# A minibinder for a Paenibacillus acetyltransferase

Our target was a GNAT family N-acetyltransferase from Paenibacillus.

Target sequence: MSNNVMIPVLTIRSVELGDCEAVTGLLREVGYPMTCGVMKEVMGTTREDSQANMMVAEMDGRVVGVIGMHTAQSLAYPDPAVQITMLVVSGEYRGEGIGKRLVACGEEWGRAQGCYHLFITGANNRIKQVEARAFYNRIGFEKQGYRFSKKLR

Starting binder: SSEEKAQEIKRYAQALFRYKLGDEKIDKALKEMERLAKGATREDVQKQFDEVKEEFDGVGQPLDLLMFYIFSN

Co-folded model of the target and the binder:
């Protein structure tokens, strides 16, 4: 009887077109209005755009997380910044480790792009998204008041 | 005009988050938004998407991805 404890190997790698169905499934799980056809176009555009990147977290041959990002000029920062357009971890594998690893890879990519800031547009209603708020705070994001709105109706 | 096209793009985005659409309808909406974006500025569409972000909970990142998609071609 084996007494070895196998620790799952987590790999962060560039997305491949074969990841399309898995990535689309993760995104739809959390409410992105996405299809695999459109995701293939996004992946293709990202591959051809030096200012964009998409990486997946893979565990035991399964895609369990995704980060998508691009550099963006923002009035909030004097330098180009990295804008995270998606960050999703599978509910079965949700924990601070996989998401943190994905963001760390995004930080490395952003530094290579000459960026000094990384930002993510969260829900406008961040209090109702306690898990996301706690995660971002733990990995070093600060709330920026870069967007405030007021309806005048 | 750019503003008129941006307002139409907003209506598609609202539908994507308001209704549970099947893949075919999602594909059609996304493609129509991409077509309309050819005649709209990023600034005009971003103004409309800021309103959508206020209307729906948790759509900031999905809308950023939509912006990337519709203006990347």
């Amino acid at each position: 009887m084996s007494n070895n404890v196998m620790i799952p190997v987590l790999t962060i790698r560039s997305v491949e077109l074969g990841d399309c169905e898995a990535v689309t499934g993760l995104l739809r799980e959390v409410g992105y209005p996405m299809t695999c056809g459109v995701m293939k176009e996004v992946m293709g555009t990202t591959r051809e755009d030096s200012q964009a990147n998409m990486m997946v977290a893979e565990m035991d041959g399964r895609v369990v997380g995704v980060i998508g990002m691009h550099t963006a000029q923002s009035l909030a920062y004097p330098d180009p910044a990295v804008q995270i357009t998606m960050l999703v971890v599978s509910g079965e594998y949700r924990g601070e480790g996989i998401g943190k690893r994905l963001v760390a890879c995004g930080e490395e990519w952003g530094r290579a792009q000459g960026c000094y800031h990384l930002f993510i547009t969260g829900a406008n209603n961040r209090i109702k998204q306690v898990e996301a708020r706690a995660f971002y705070n733990r990995i070093g994001f600060e709330k920026q008041g870069y967007r405030f709105s007021k309806k005048l109706r | 005009s750019s503003e008129e096209k941006a307002q139409e793009i907003k209506r598609y985005a609202q539908a994507l988050f308001r209704y549970k659409l099947g893949d075919e309808k999602i594909d059609k909406a996304l493609k129509e938004m991409e077509r309309l974006a050819k005649g709209a500025t990023r600034e005009d569409v971003q103004k409309q998407f800021d309103e959508v972000k206020e209307e729906f909970d948790g759509v900031g990142q999905p809308l950023d991805l939509l912006m990337f998609y519709i203006f990347s071609n």

The structures here were modelled, so every effect on binding is a prediction, not a measurement.

## Around the target's Pro33 and Glu41

The first variant changed the binder's lysine 31 to arginine, proline 62 to tyrosine and tyrosine 69 to arginine, and predicted affinity increased greatly. In helix 2, Arg31 kept the lysine's salt bridge to the target's Glu41 and added packing against Val38. In helix 4, Pro62 had touched only the target's Tyr32, whereas Tyr62 also lay against Pro33 and hydrogen bonded to its backbone. Arg69 still covered the target's Val38 and Val42, but replaced tyrosine's hydrogen bond to Glu41 with a salt bridge.

Arginine plausibly suited this patch because its carbon chain can lie on valines while its charged tip reaches an acid. No single swap could take the credit, and all three went forward in the template, our running best design.

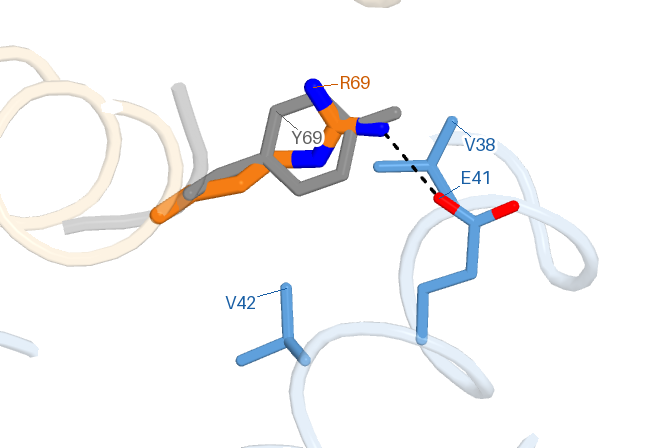
Tyrosine 69 to arginine, with the old side chain gray, the new one orange and the target's Val38, Glu41 and Val42 blue. These views use one predicted model apiece and draw its polar contacts as dashes; the text goes by what most predictions agree on, which may be fewer bonds.

With phenylalanine 17 to glutamate and aspartate 27 to phenylalanine, the next variant scored far below the template. Phe17, in helix 1, had rested on the target's Pro33, and Asp27, in helix 2, had hydrogen bonded to its Thr35. No reliable complex emerged, so we could only infer that a charge suited the proline ring poorly, or that the hydrogen bond was missed.

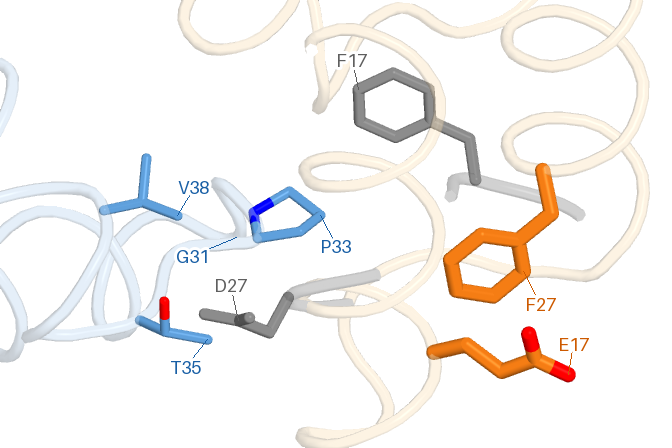
Phenylalanine 17 to glutamate and aspartate 27 to phenylalanine, overlaid on the template's pose near the target's Pro33 and Thr35.

## The target's strands and nearby loops

Predicted binding was sharply reduced by phenylalanine 17 to tryptophan, arginine 31 to glutamine and glutamine 61 to valine. Gln61, in helix 4, had sat among the target's Tyr32, Thr85, Met86 and Ile120, hydrogen bonding to the backbone of Leu87. Valine's side chain cannot make that bond, a neutral Gln31 cannot form a salt bridge, and tryptophan needs extra room. The binder's placement was uncertain, and any of these might have mattered.

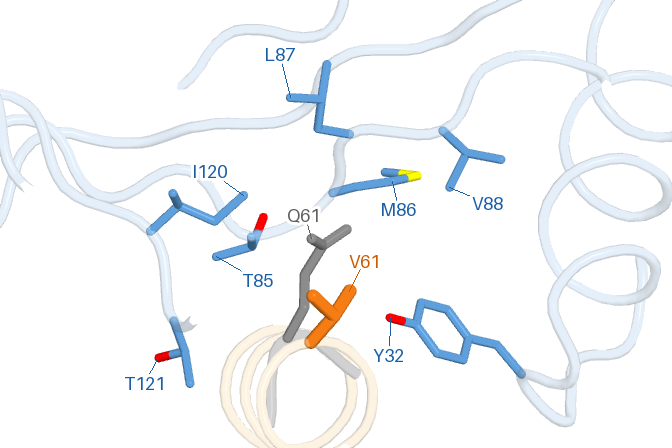
Glutamine 61 to valine, laid onto the template's pose among the target's Tyr32, Met86, Leu87 and Ile120.

Swapping glutamate 54 to leucine and phenylalanine 68 to glutamine was expected to give a much weaker binder. Glu54, in helix 3, had hydrogen bonded to the target's Tyr146, while Phe68, in helix 4, had nestled against its Ala52 and His70. This variant had no dependable pose, perhaps because each swap reversed the polarity of a contacting side chain.

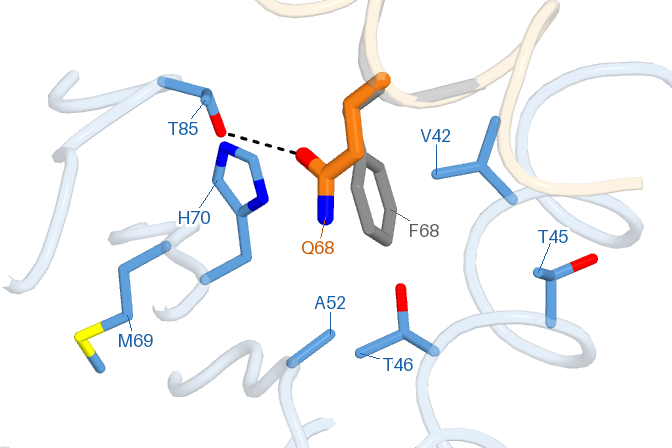
Phenylalanine 68 to glutamine beside the target's Val42, Ala52 and His70.

Then came aspartate 27 to glycine with phenylalanine 68 to histidine, and predicted affinity decreased steeply. Glycine left no side chain to bond with the target's Thr35, and it tends to loosen helices. Histidine offered the target's Ala52 and His70 a smaller, more polar ring. With no trustworthy complex, both explanations stayed tentative.

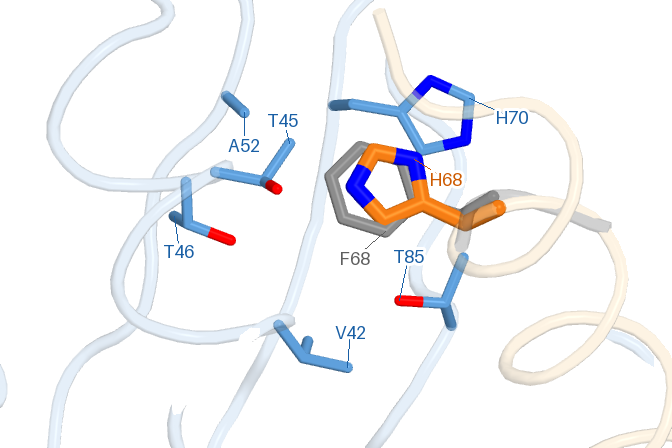
Phenylalanine 68 to histidine, superimposed on the template's pose by the target's Ala52 and His70.

A variant carrying glutamine 61 to phenylalanine and aspartate 64 to alanine scored far below the template. Both original side chains had made hydrogen bonds from helix 4 to the target's strands, Gln61 to the Leu87 backbone and Asp64 to Thr121. Neither replacement could supply these, which may be why the binder found no clear position.

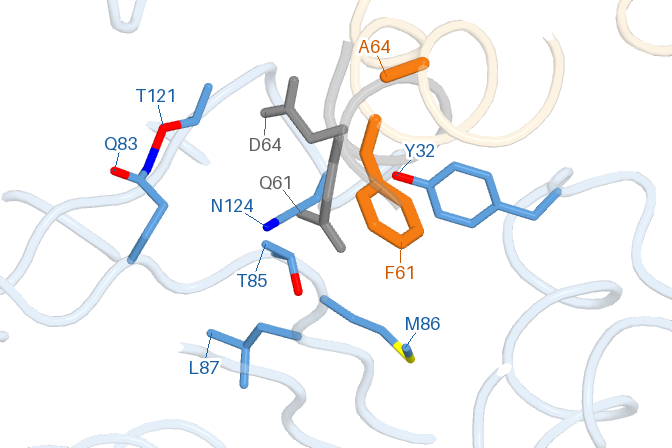
Glutamine 61 to phenylalanine and aspartate 64 to alanine, with the target's Gln83, Leu87 and Thr121.

For aspartate 27 to leucine, glutamate 54 to phenylalanine and tyrosine 62 to leucine, predicted binding was greatly reduced. The old residues had hydrogen bonded to the target's Thr35, Tyr146 and Pro33 backbone, respectively. The new contacts could not be assigned, but hydrophobic side chains apparently did not make up for this set of polar groups.

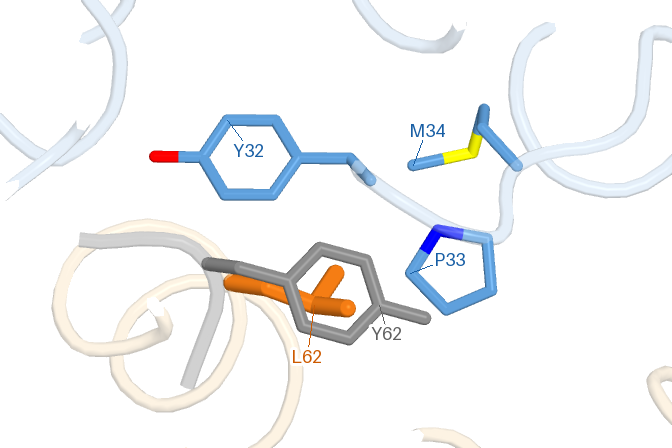
Tyrosine 62 to leucine next to the target's Tyr32, Pro33 and Met34.

## The binder's loop and the surrounding helices

Changing aspartate 57 to proline and glycine 58 to asparagine improved predicted binding. Both sat in the loop leading into helix 4. Asp57 had leaned on the target's Asn125, and the Gly58 backbone had hydrogen bonded to its Asn124. Now the contacts moved to the target's Gln129, which Pro57 grazed and Asn58 met with a hydrogen bond. That bond might have helped, or proline's restricted backbone might have steadied the loop. This variant became the template.

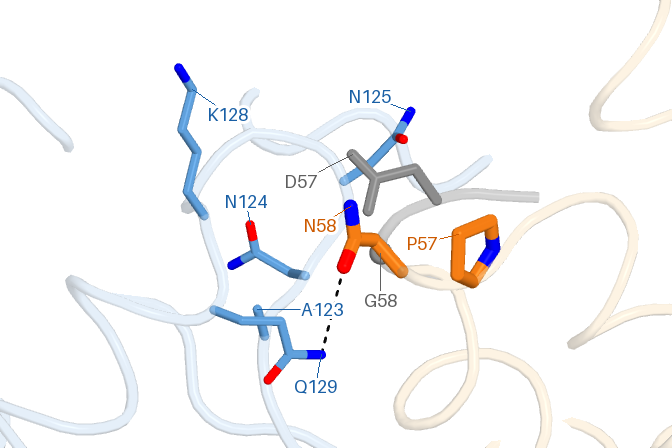
Aspartate 57 to proline and glycine 58 to asparagine, facing the target's Asn124, Asn125 and Gln129.

Next were lysine 53 to alanine, proline 57 to aspartate and arginine 69 to tyrosine, which brought a large decrease in predicted affinity. Lys53, in helix 3, had no lasting target contact in this template, and Pro57 had hardly any, but Arg69 had paired with the target's Glu41. The modelled complex was unreliable, leaving the lost salt bridge and a looser loop as possible causes.

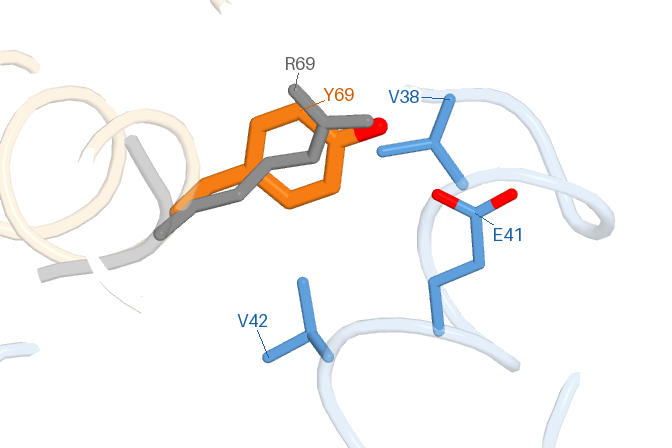
Arginine 69 to tyrosine, placed on the template's pose against the target's Val38, Glu41 and Val42.

After isoleucine 26 to arginine and phenylalanine 68 to valine, the design was expected to be a far weaker binder. Ile26, in helix 2, had lain along the target's Pro33, Met34 and Thr35, probably an awkward place for a long, charged side chain. Valine may have been too short to reach the target's Ala52 and His70 as Phe68 had. There was no convincing pose against which to check either idea.

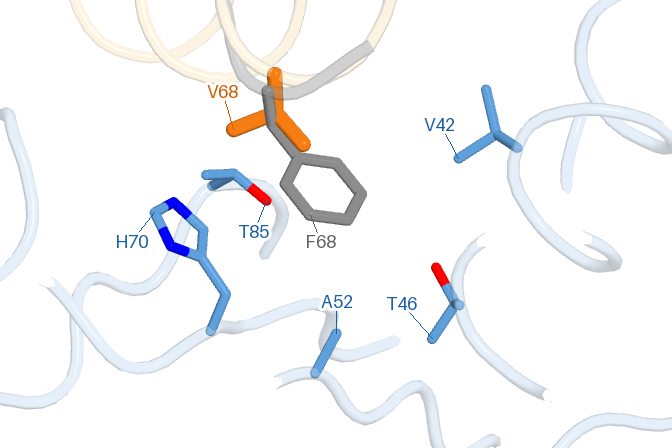
Phenylalanine 68 to valine, overlaid on the template's pose near the target's Ala52 and His70.

Together, leucine 16 to methionine, asparagine 58 to histidine and tyrosine 62 to isoleucine scored far below the template. Leu16, from helix 1, and Tyr62 had both pressed on the target's Pro33, while Asn58 had bonded to its Gln129. Isoleucine lacks tyrosine's ring and hydroxyl, a plausible cost, although the variant's own contacts remained unresolved.

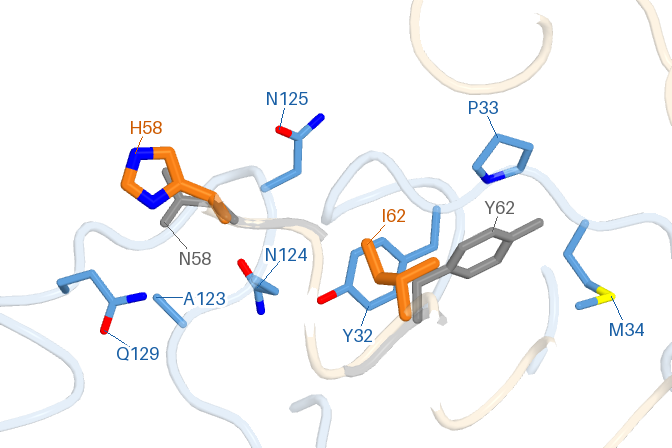
Asparagine 58 to histidine and tyrosine 62 to isoleucine, laid onto the template's pose with the target's Tyr32, Pro33 and Gln129.

Predicted affinity decreased heavily with asparagine 58 to methionine, glycine 60 to arginine and leucine 65 to serine. Here the binder took a different pose. Position 58 left the target's Gln129 to pack against Tyr32 and Met86. Gly60 had skimmed the target's Thr121, whereas Arg60 lay on His70 and hydrogen bonded to it. Position 65 traded packing on the target's Thr85 for a hydrogen bond to Glu41. So new contacts alone were no sign of progress, and these probably came at the expense of a better overall fit.

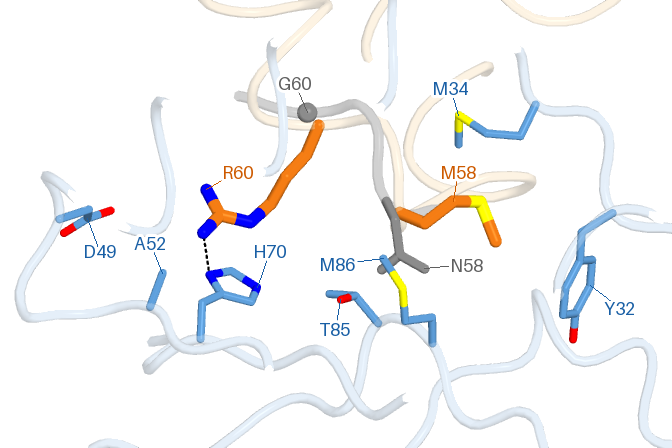
Asparagine 58 to methionine and glycine 60 to arginine by the target's Tyr32, His70 and Met86, with the old binder laid onto the new pose.

Asparagine 58 to histidine and tyrosine 62 to isoleucine then returned as a pair, and predicted binding was again greatly reduced. The binder could not be placed with confidence even with Leu16 intact, so the earlier methionine was not needed for the loss. These two swaps sufficed, presumably by disturbing contacts with the target's Gln129, its Tyr32 and Pro33, or both sites.

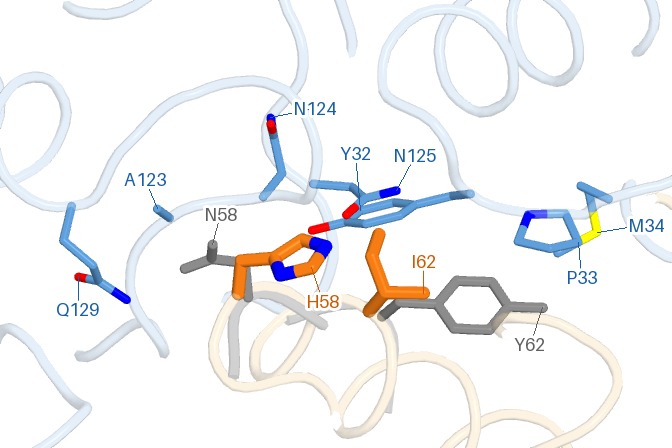
The target's Tyr32, Pro33 and Gln129 around asparagine 58 to histidine and tyrosine 62 to isoleucine, overlaid on the template's pose.

## From the target's Glu41 across to Gln129

Lysine 53 to alanine with arginine 69 to tyrosine scored far below the template. Position 53 made no consistent target contact before or after. Tyr69 still covered the target's Val38 and Val42, but the salt bridge to Glu41 was gone. Elsewhere in helix 4, Phe68 gained contact with the target's Val42, while Asp64 and Leu65 lost their hold on its Gln83 and Thr85. This suggested that the charge pair helped to seat the whole helix.

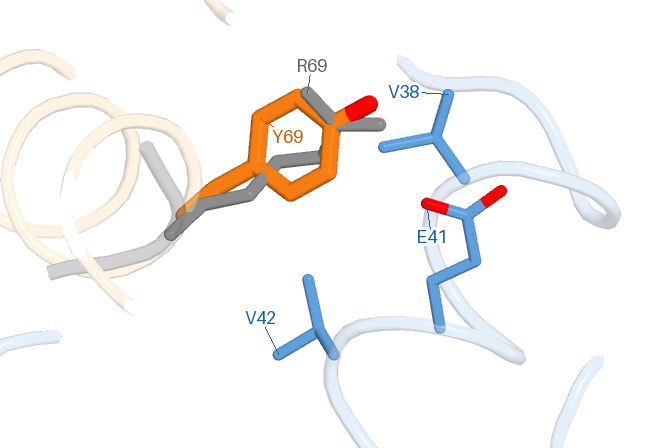
Arginine 69 to tyrosine beside the target's Val38, Glu41 and Val42.

A much weaker binder was expected from isoleucine 26 to valine, proline 57 to glutamine and aspartate 64 to phenylalanine. Asp64 had hydrogen bonded to the target's Gln83 and Thr121, a role a phenyl ring could not fill. Valine shortened the side chain lying along the target's Pro33 to Thr35, and glutamine removed proline's constraint. The pose was uncertain, and the three effects could not be separated.

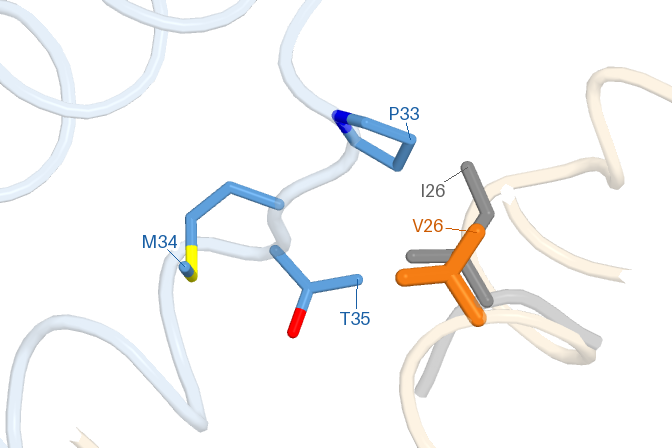
Isoleucine 26 to valine, superimposed on the template's pose along the target's Pro33, Met34 and Thr35.

When lysine 53 to alanine accompanied proline 57 to aspartate, predicted affinity decreased sharply. Ala53 just brushed the target's Asn124, where lysine had no regular partner, and position 57 exchanged a faint touch on the target's Gln129 for equally faint ones on Asn125 and Lys128. These contacts did not explain so large a loss, though loop shape might.

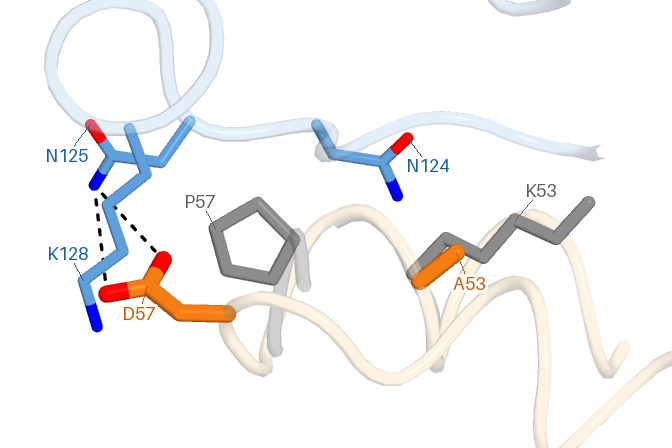
Lysine 53 to alanine and proline 57 to aspartate near the target's Asn124, Asn125 and Lys128.

Asparagine 58 to glycine plus arginine 69 to tyrosine left predicted binding much reduced. The side chains that had bonded to the target's Gln129 and Glu41 were both replaced, and no credible complex formed in the model. Every variant restoring Tyr69 had now fared badly, consistent with a preference for positive charge there.

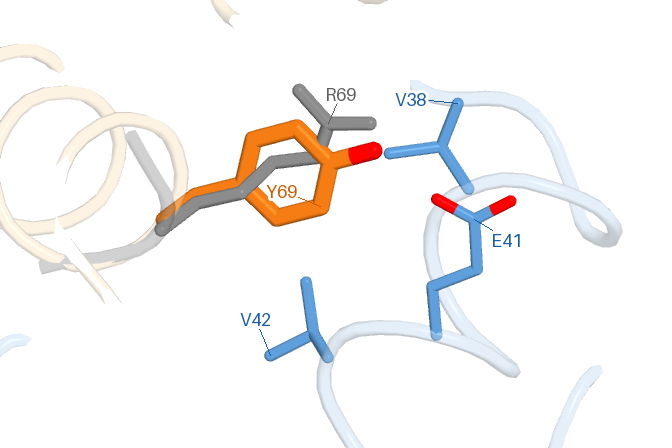
Arginine 69 to tyrosine, laid onto the template's pose by the target's Val38, Glu41 and Val42.

The combination of proline 57 to tyrosine, tyrosine 62 to valine and aspartate 64 to glutamine scored far below the template. Valine could not reproduce Tyr62's hydrogen bond to the target's Pro33, and glutamine, though polar, was longer than the aspartate that had met its Gln83 and Thr121. The loop also lost its proline. Without a reliable pose, each remained only a possible cause.

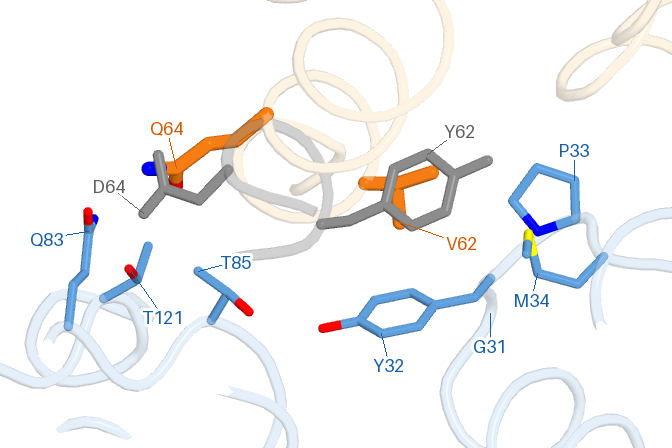
Tyrosine 62 to valine and aspartate 64 to glutamine, with the target's Tyr32, Pro33, Gln83 and Thr121.

With lysine 53 to alanine and asparagine 58 to glycine, predicted binding was essentially unchanged, and the template stayed. Position 53 still had no steady partner, and Gly58 gave up the hydrogen bond to the target's Gln129 for glancing contacts with Tyr32 and Ala123 to Asn125. Both the lysine and that bond therefore looked dispensable. By inference, Pro57 mattered more in the loop, and the earlier losses involving Ala53 probably came from the swaps at 57 and 69.

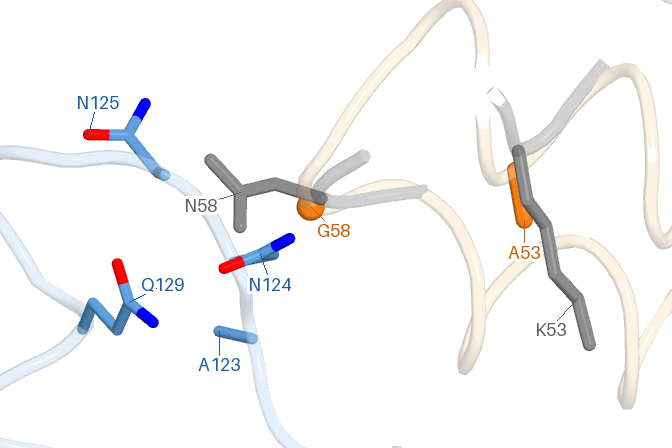
Lysine 53 to alanine and asparagine 58 to glycine beside the target's Ala123, Asn124, Asn125 and Gln129.

## The whole interface

The best design of the series carried Arg31, Pro57, Asn58, Tyr62 and Arg69. It was expected to be a far stronger binder than the start, and its interface was modelled with confidence.

Its sequence was: SSEEKAQEIKRYAQALFRYKLGDEKIDKALREMERLAKGATREDVQKQFDEVKEEFPNVGQYLDLLMFRIFSN

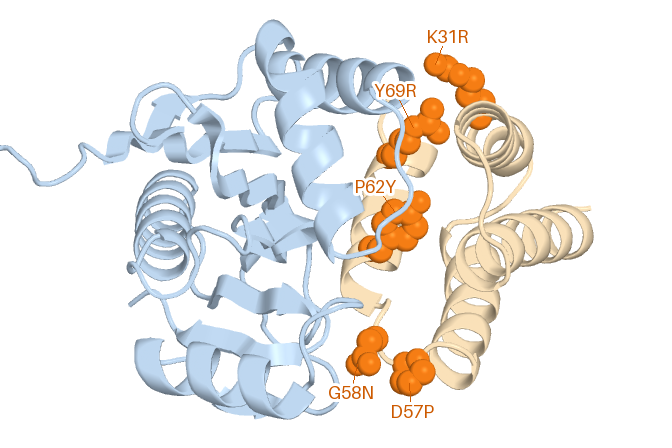
The whole complex, with the target pale blue, the binder pale orange and side chains that differ from the start as orange spheres.

So what did this target want from a binder? Around its Tyr32 to Thr35 loop, the predictions favored hydrophobic cover from the binder's Leu16, Phe17, Ile26 and Leu30, a hydrogen bond from Asp27, and a tyrosine at 62 for both packing and backbone bonding. At the target's Val38 and Glu41, they favored long, positive side chains, with better evidence for Arg69 than for Arg31.

Against the target's strands, the preferred helix 4 combined hydrogen bonds from Gln61 and Asp64 with packing from Leu65 and the large ring of Phe68. Proline was favored at binder position 57, probably for its shape, while alanine at 53 and glycine at 58 were tolerated together.

The predictions argued against putting charge on the hydrophobic contacts near the target's Pro33, making the binder's polar contacts at 27, 61 and 64 greasy, shrinking its rings at 62 and 68, or removing its charge at 69. Because swaps always came in groups, each of these preferences remained an inference.